The target is a putative quinol monooxygenase from Sediminibacterium, or possibly one domain of it: MSQYALNTRFSAHPDKGDELLSLLMKANNIVSAAKGCRLYLISHEAEDKDVFWVNELWDTREDHAISLALDGSKELMVEAAHILAHEPKQVVLTPVGGKGAEG

The starting binder is a nanobody, numbered here sequentially along its chain: QVQLVESGGRLVQTGGSLRLSCAASGDLSNIIALGWFRQAPGKEREFVAAIGRESGRTYYADSVAGRFTISRDNAKNTVALQMNSLKPEDTAIYYCAAISLRSIKDFREYWGQGTQVTVSS

Modelled complex:
Amino acid sequence: MSQYALNTRFSAHPDKGDELLSLLMKANNIVSAAKGCRLYLISHEAEDKDVFWVNELWDTREDHAISLALDGSKELMVEAAHILAHEPKQVVLTPVGGKGAEG
Amino acid sequence: QVQLVESGGRLVQTGGSLRLSCAASGDLSNIIALGWFRQAPGKEREFVAAIGRESGRTYYADSVAGRFTISRDNAKNTVALQMNSLKPEDTAIYYCAAISLRSIKDFREYWGQGTQVTVSS
Repeated sequence: MSQYALNTRFSAHPDKGDELLSLLMKANNIVSAAKGCRLYLISHEAEDKDVFWVNELWDTREDHAISLALDGSKELMVEAAHILAHEPKQVVLTPVGGKGAEG
Repeated sequence: QVQLVESGGRLVQTGGSLRLSCAASGDLSNIIALGWFRQAPGKEREFVAAIGRESGRTYYADSVAGRFTISRDNAKNTVALQMNSLKPEDTAIYYCAAISLRSIKDFREYWGQGTQVTVSS
């Protein structure tokens, strides 16, 4: 099975970037315990501390989907509703090579 | 629609074993994993175990790791949970679950009606 990647852009309400970071670090704790998570990189935009990107790399799509069902994931989504200015923008990707990719 | 039917829940003694079974039917085209959740009285429903439909990779909550084993039969679209070394804290309604993911916005969990497991002291 090929690897599975996601890039997600999260926009916090003005001046709620620290709260968004705290939320994303909680998500990181959940996925770090999950099988198949190879990367969960949290960055804010260089010129906007209220906008974050998360770059994820997973061994399989199934591993990622199961991580969404783990305990704590739904609570984070509820907290996110108060922090995010709008729904996240996400792109699902198939890794095809490069440093950090398998194969 | 996805239909999930659990069976096998009953009363057992501490240290005992029990096997739960679940049959999945309906439109399974977007189901990527099958598994089990449980809910004890007065508590939130919690994840127990899951198995990938394509990969067969298994996942377990820390509280059941080493004691429970999830297995599947893809030809019959069934999933089973073998529960060993049962403890009173394992007492709960156990729900078979199906995990659907078409996109981050279309993540869904489907559950059956549940089967009661009671572990006596």

The site centers on the target's helical stretch from Arg61 to Ala69, charged at one end and largely nonpolar at the other, with Lys35, Asp59, Leu70 and Asp71 in nearby loops. Every structure and outcome here is computed, and none is measured. Each mutant is built on the baseline, the best design so far, and compared with it.

What does S55T do in CDR2, where Ser55 hydrogen-bonds to the target's Glu62, partly through backbone? It is predicted to be tolerated, with no real gain, so the baseline stays. Threonine keeps the hydroxyl and those bonds while adding some packing against Glu62.

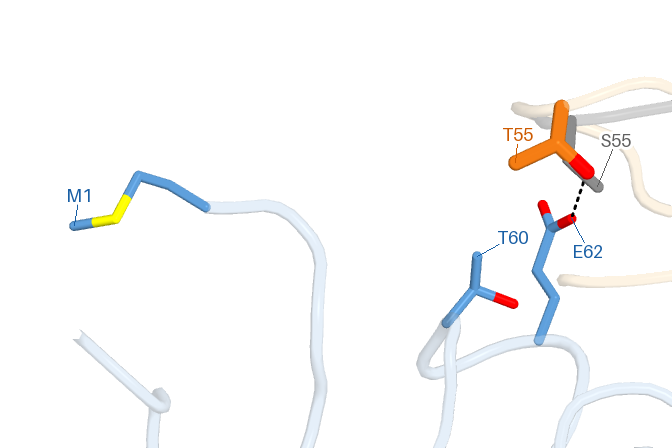
S55T near the target's Met1, Thr60 and Glu62, with the old side chain gray, the new one orange and target residues blue. Dashes in these pictures mark polar contacts in a single prediction; the text goes by what most predictions agree on, which may be fewer bonds.

The binder's Glu54 makes a backbone hydrogen bond to the target's Glu62, placing two negative charges close together. How does E54S fare? It performs about the same in silico and is not kept. The bond survives and the like-charge pairing disappears, suggesting that the repulsion costs little.

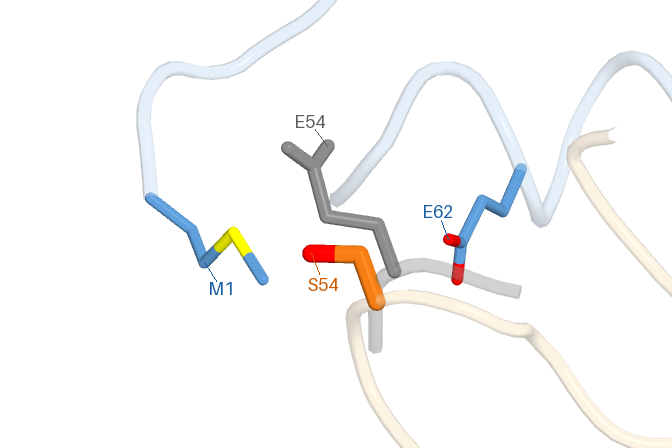
E54S beside the target's Met1 and Glu62.

What follows from G56L with Y59R? In CDR2, Gly56 has no steady contact, while Tyr59 packs against the target's Lys35, Asp63 and Ile66 and hydrogen-bonds to Asp63. The mutant is expected to be a weaker binder. Leu56 finds no partner, and Arg59 forms a salt bridge with Asp63 but leaves Ile66. Lost packing or lost glycine flexibility could be responsible.

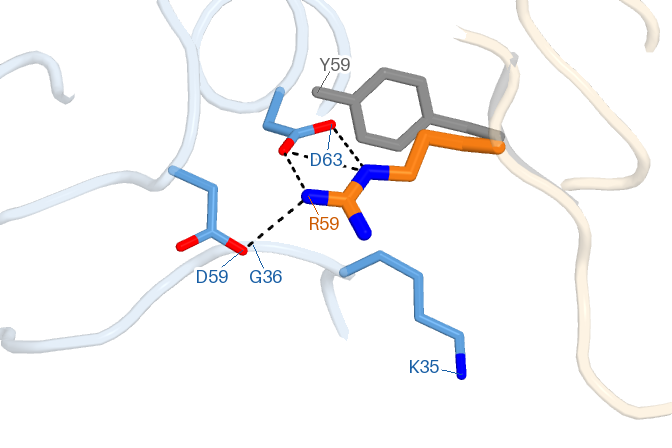
Y59R with the target's Lys35, Gly36, Asp59 and Asp63, the old binder laid onto the new pose.

The binder's Gly52 grazes the target's Glu62 and Ile66, and Glu109 in CDR3 forms a salt bridge with the target's Lys74. What happens with G52L and E109D? The pair is predicted to destabilize the complex severely, and no reliable pose emerges. Leucine may not fit so near the helix, though the shorter acid could also contribute.

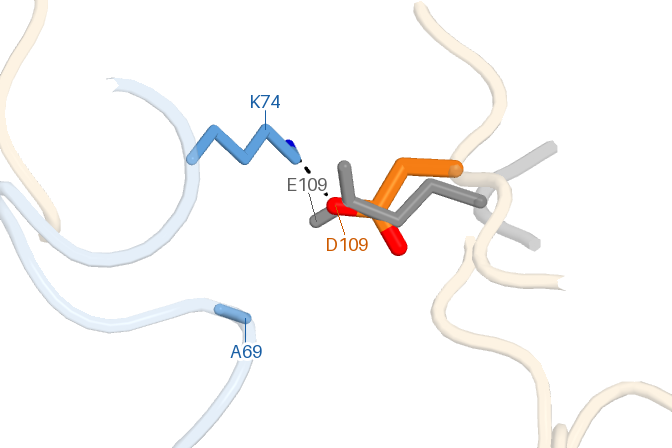
E109D with the target's Ala69 and Lys74.

And E109I alone, at the residue that pairs with the target's Lys74? This mutant is predicted to bind more tightly and becomes the baseline. Ile109 gives up the salt bridge and packs against the target's Ala69, while the binder's Ala33 and Ala50 lose touch with Ile66. Covering a nonpolar surface is probably worth more than an ion pair competing with water.

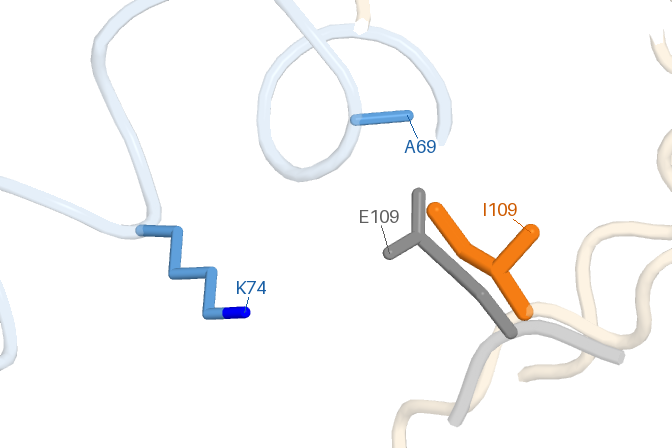
E109I with the target's Ala69 and Lys74.

Lys105 in CDR3 forms a salt bridge with the target's Glu87. What is the effect of K105Y? Predicted binding is essentially unchanged, and the baseline stands. Tyrosine instead hydrogen-bonds to the backbone of the target's Gln90, apparently an even trade.

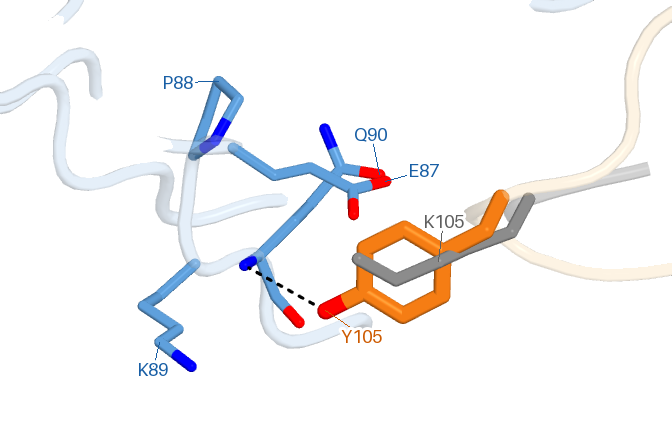
K105Y beside the target's Glu87, Pro88, Lys89 and Gln90.

How does I32L combine with S55T? Ile32 in CDR1 rests on the target's Glu62 and Ala65, and Ser55 bonds to Glu62. The mutant outperforms the baseline in silico, and both substitutions are carried forward. Leu32 also reaches the target's Arg61, Thr55 adds packing on its Met1 and Thr60, and the binder's Ala33 and Ala50 regain Ile66. The earlier neutrality of S55T points toward leucine's shape, but I32L is untested alone.

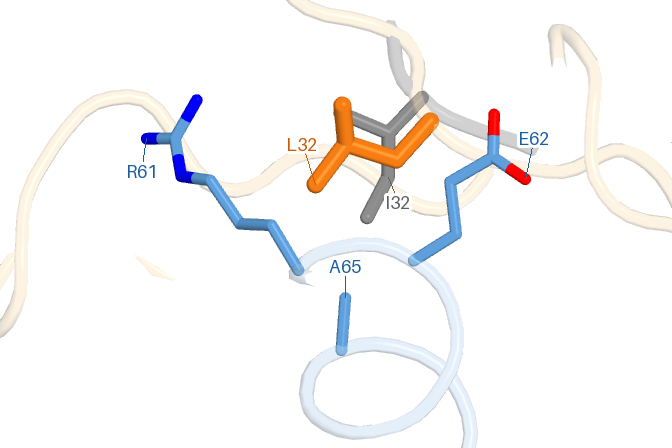
I32L against the target's Arg61, Glu62 and Ala65.

The binder's Tyr59 now touches the target's Ala34, Lys35, Asp63 and Ile66, and Arg102 in CDR3 makes a backbone hydrogen bond to the target's Arg61. What comes of Y59Q with R102Y? The pair is predicted to stabilize the complex, giving a new baseline. Gln59 keeps a hydrogen bond to the Lys35 backbone and packs on Ala34 and Leu70, while Tyr102 only brushes Arg61. The framework's Phe47 gains contact with Ile66, perhaps using room the old ring vacates.

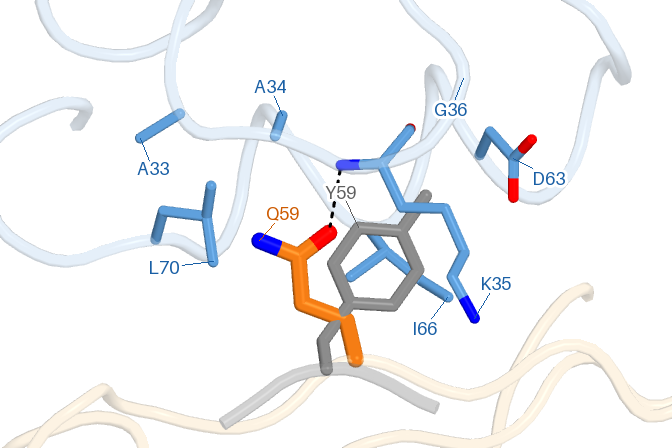
Y59Q among the target's Ala33, Ala34, Lys35, Gly36, Asp63, Ile66 and Leu70.

What about T55D with F107M? The binder's Thr55 lies against the target's Thr60 and Glu62, and Phe107 covers its Leu68 and Ala69. The mutant is predicted to bind more weakly. Asp55 hydrogen-bonds to Thr60 but brings negative charge near Glu62 and Asp63, and Met107 retains only Leu68. Either the repulsion or the reduced coverage could explain it.

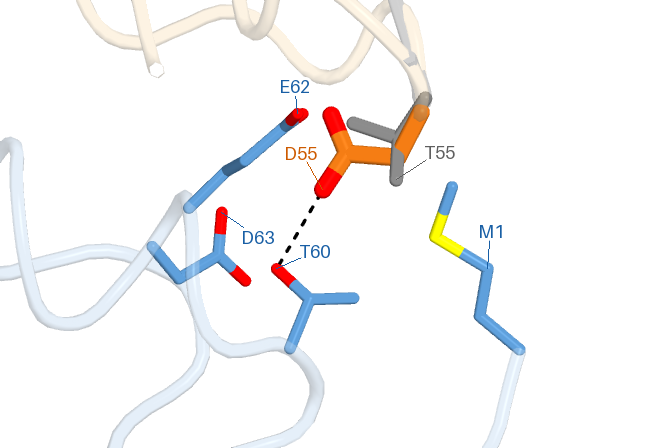
T55D near the target's Met1, Thr60, Glu62 and Asp63.

The binder's Gly52 and Gly56 both skim the target's Glu62, and Gly52 also skims Ile66. How do G52R and G56N fare together? They are predicted to be highly damaging, leaving no trustworthy pose. Both mutants that enlarge residue 52 share this result, suggesting a lack of room, although each carries a second substitution.

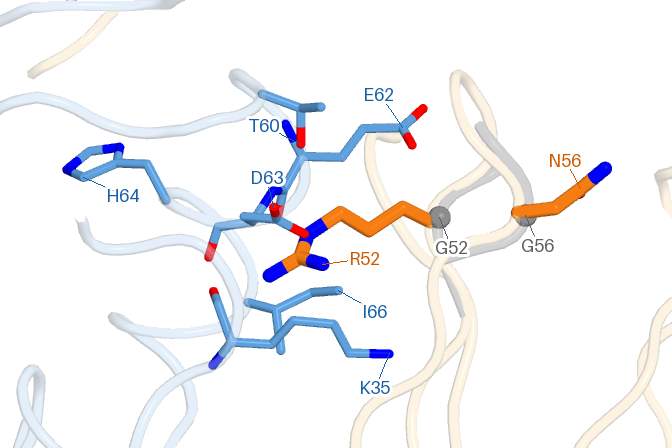
G52R and G56N laid onto the earlier design's pose, with the target's Lys35, Thr60, Glu62, Asp63, His64 and Ile66.

Arg57 in CDR2 packs on the target's Lys35 and forms salt bridges with its Asp59 and Asp63, though it lies near the like-charged Arg38. What does R57L do? The mutant underperforms in silico. Leucine loses both bridges and hardly reaches Lys35, so this acidic patch appears to need a long, positive side chain.

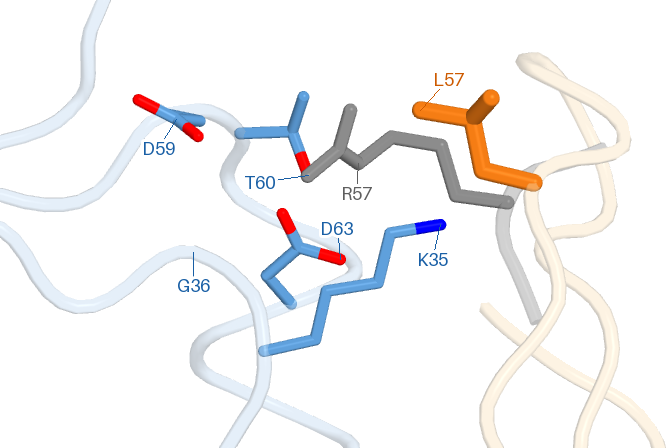
R57L with the target's Lys35, Gly36, Asp59, Thr60 and Asp63.

What results from A33M with Y102I, given that the binder's Ala33 packs on the target's Ile66 and Tyr102 has little contact with Arg61? A much weaker binder is expected. Ile102 remains peripheral, while Met33 touches both Glu62 and Ile66. The binder's Arg53 and Glu54 lose their backbone bonds to Glu62, and Leu32 leaves Ala65. Methionine may wedge the loops off the helix, though its effect is not isolated.

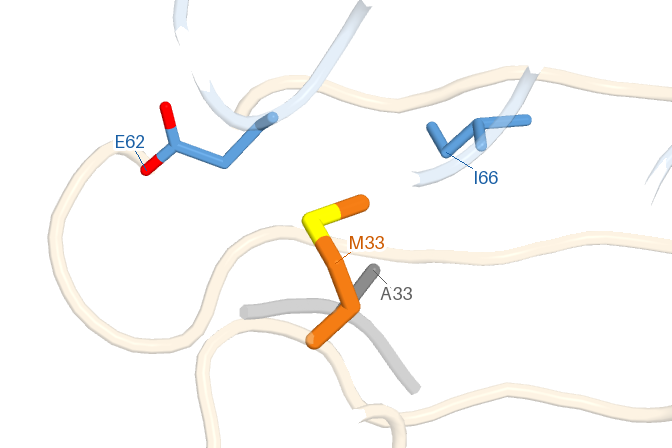
A33M against the target's Glu62 and Ile66.

The binder's Lys105 now scarcely meets the target's Glu87, and Ile109 sits on Ala69. How do K105W and I109F compare? They are predicted to destabilize the complex. Trp105 packs on the target's Glu87 and Pro88, and Phe109 keeps Ala69, but the binder's Phe107 shifts from Ala69 to Met77. Crowding between the phenylalanines is plausible, though tryptophan may share the responsibility.

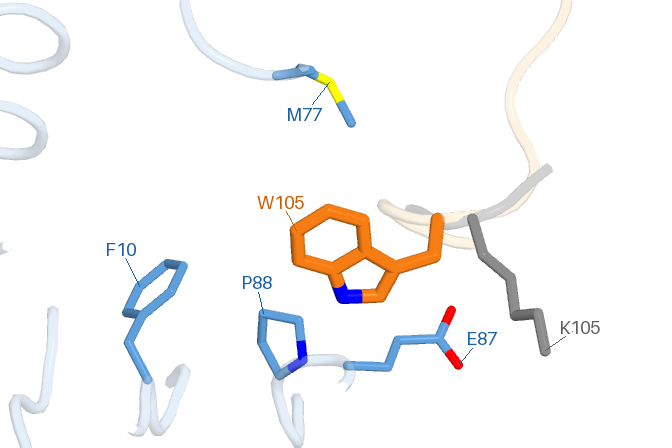
K105W near the target's Phe10, Met77, Glu87 and Pro88.

What does E54D change, where the binder's Glu54 bonds through backbone to the target's Glu62? It is predicted to be neutral and is not adopted. The bond and the like-charge pairing both persist. As with serine, side-chain identity seems to matter little.

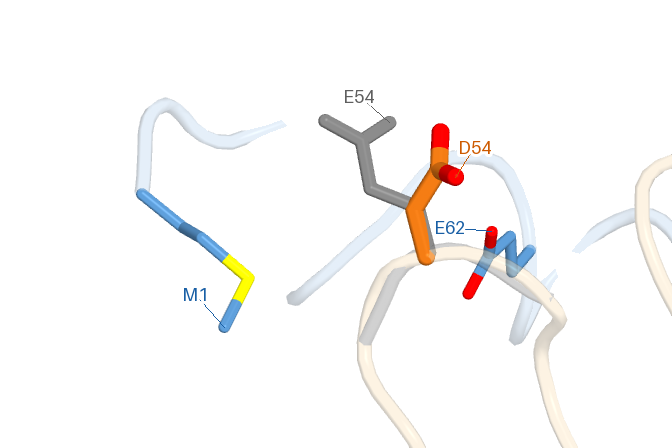
E54D beside the target's Met1 and Glu62.

The binder's Gln59 touches the target's Ala34 and Leu70 and bonds to the Lys35 backbone. What happens on reverting it with Q59Y? Binding is predicted to weaken. Tyrosine keeps that bond and recovers Asp63 and Ile66, but gives up Ala34 and Leu70, and the binder's Phe47 loses Ile66. This isolates glutamine as the favored residue here, perhaps because it lets Phe47 settle against the helix.

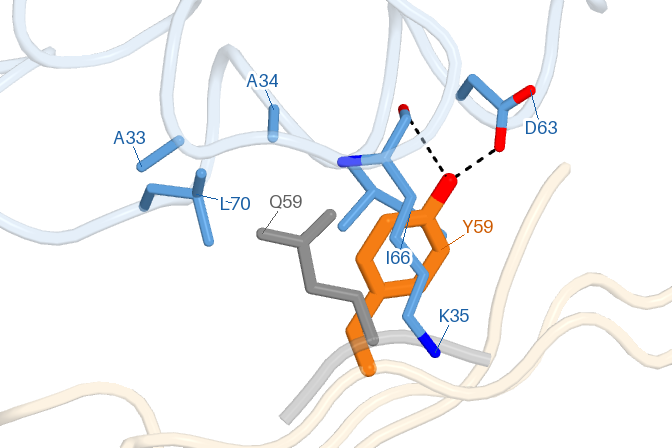
Q59Y among the target's Ala33, Ala34, Lys35, Asp63, Ile66 and Leu70.

How does A33M fare with F107Y? The binder's Ala33 contacts the target's Ile66, and Phe107 lies over Leu68 and Ala69. The mutant underperforms badly in silico, with no dependable pose. A second large setback involving Met33 suggests that space is tight there, though a hydroxyl on the nonpolar patch might also hurt.

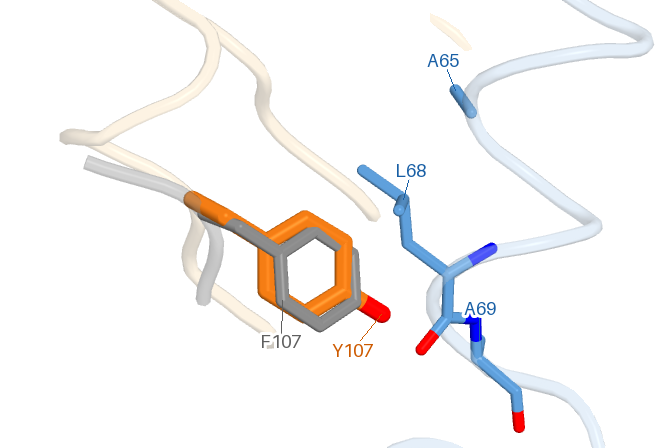
F107Y with the target's Ala65, Leu68 and Ala69.

The best design carries I32L, S55T, Y59Q, R102Y and E109I. It has a confidently modelled interface and is expected to be a far stronger binder than the starting nanobody: QVQLVESGGRLVQTGGSLRLSCAASGDLSNILALGWFRQAPGKEREFVAAIGRETGRTQYADSVAGRFTISRDNAKNTVALQMNSLKPEDTAIYYCAAISLYSIKDFRIYWGQGTQVTVSS

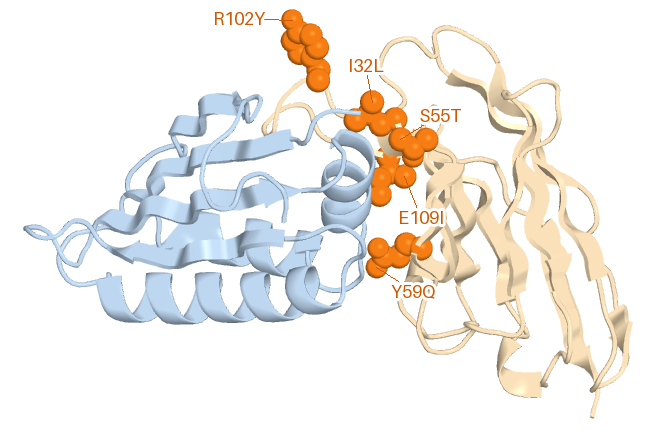
The final complex, with the target pale blue, the binder pale orange and side chains that differ from the start as orange spheres.

The predictions favor a binder that covers the target's Ala65, Ile66, Leu68, Ala69 and Leu70 with well-fitted nonpolar side chains. Here these are Leu32, Phe47, Ile99, Leu101, Ile104, Phe107 and Ile109, the last preferred to a salt-bridging glutamate. At the charged end, they favor CDR2 backbone bonds to the target's Glu62, a small hydroxyl side chain at binder position 55, and Arg57 to pair with the target's Asp59 and Asp63. Glutamine suits binder position 59 better than tyrosine, while position 54 accepts serine or either acid.

The predictions argue against removing the charge of Arg57. Less certainly, because the evidence comes from paired substitutions, they discourage enlarging the binder's Ala33, Gly52 or Gly56, placing an acid at 55, replacing Phe107, or putting large aromatics at both 105 and 109.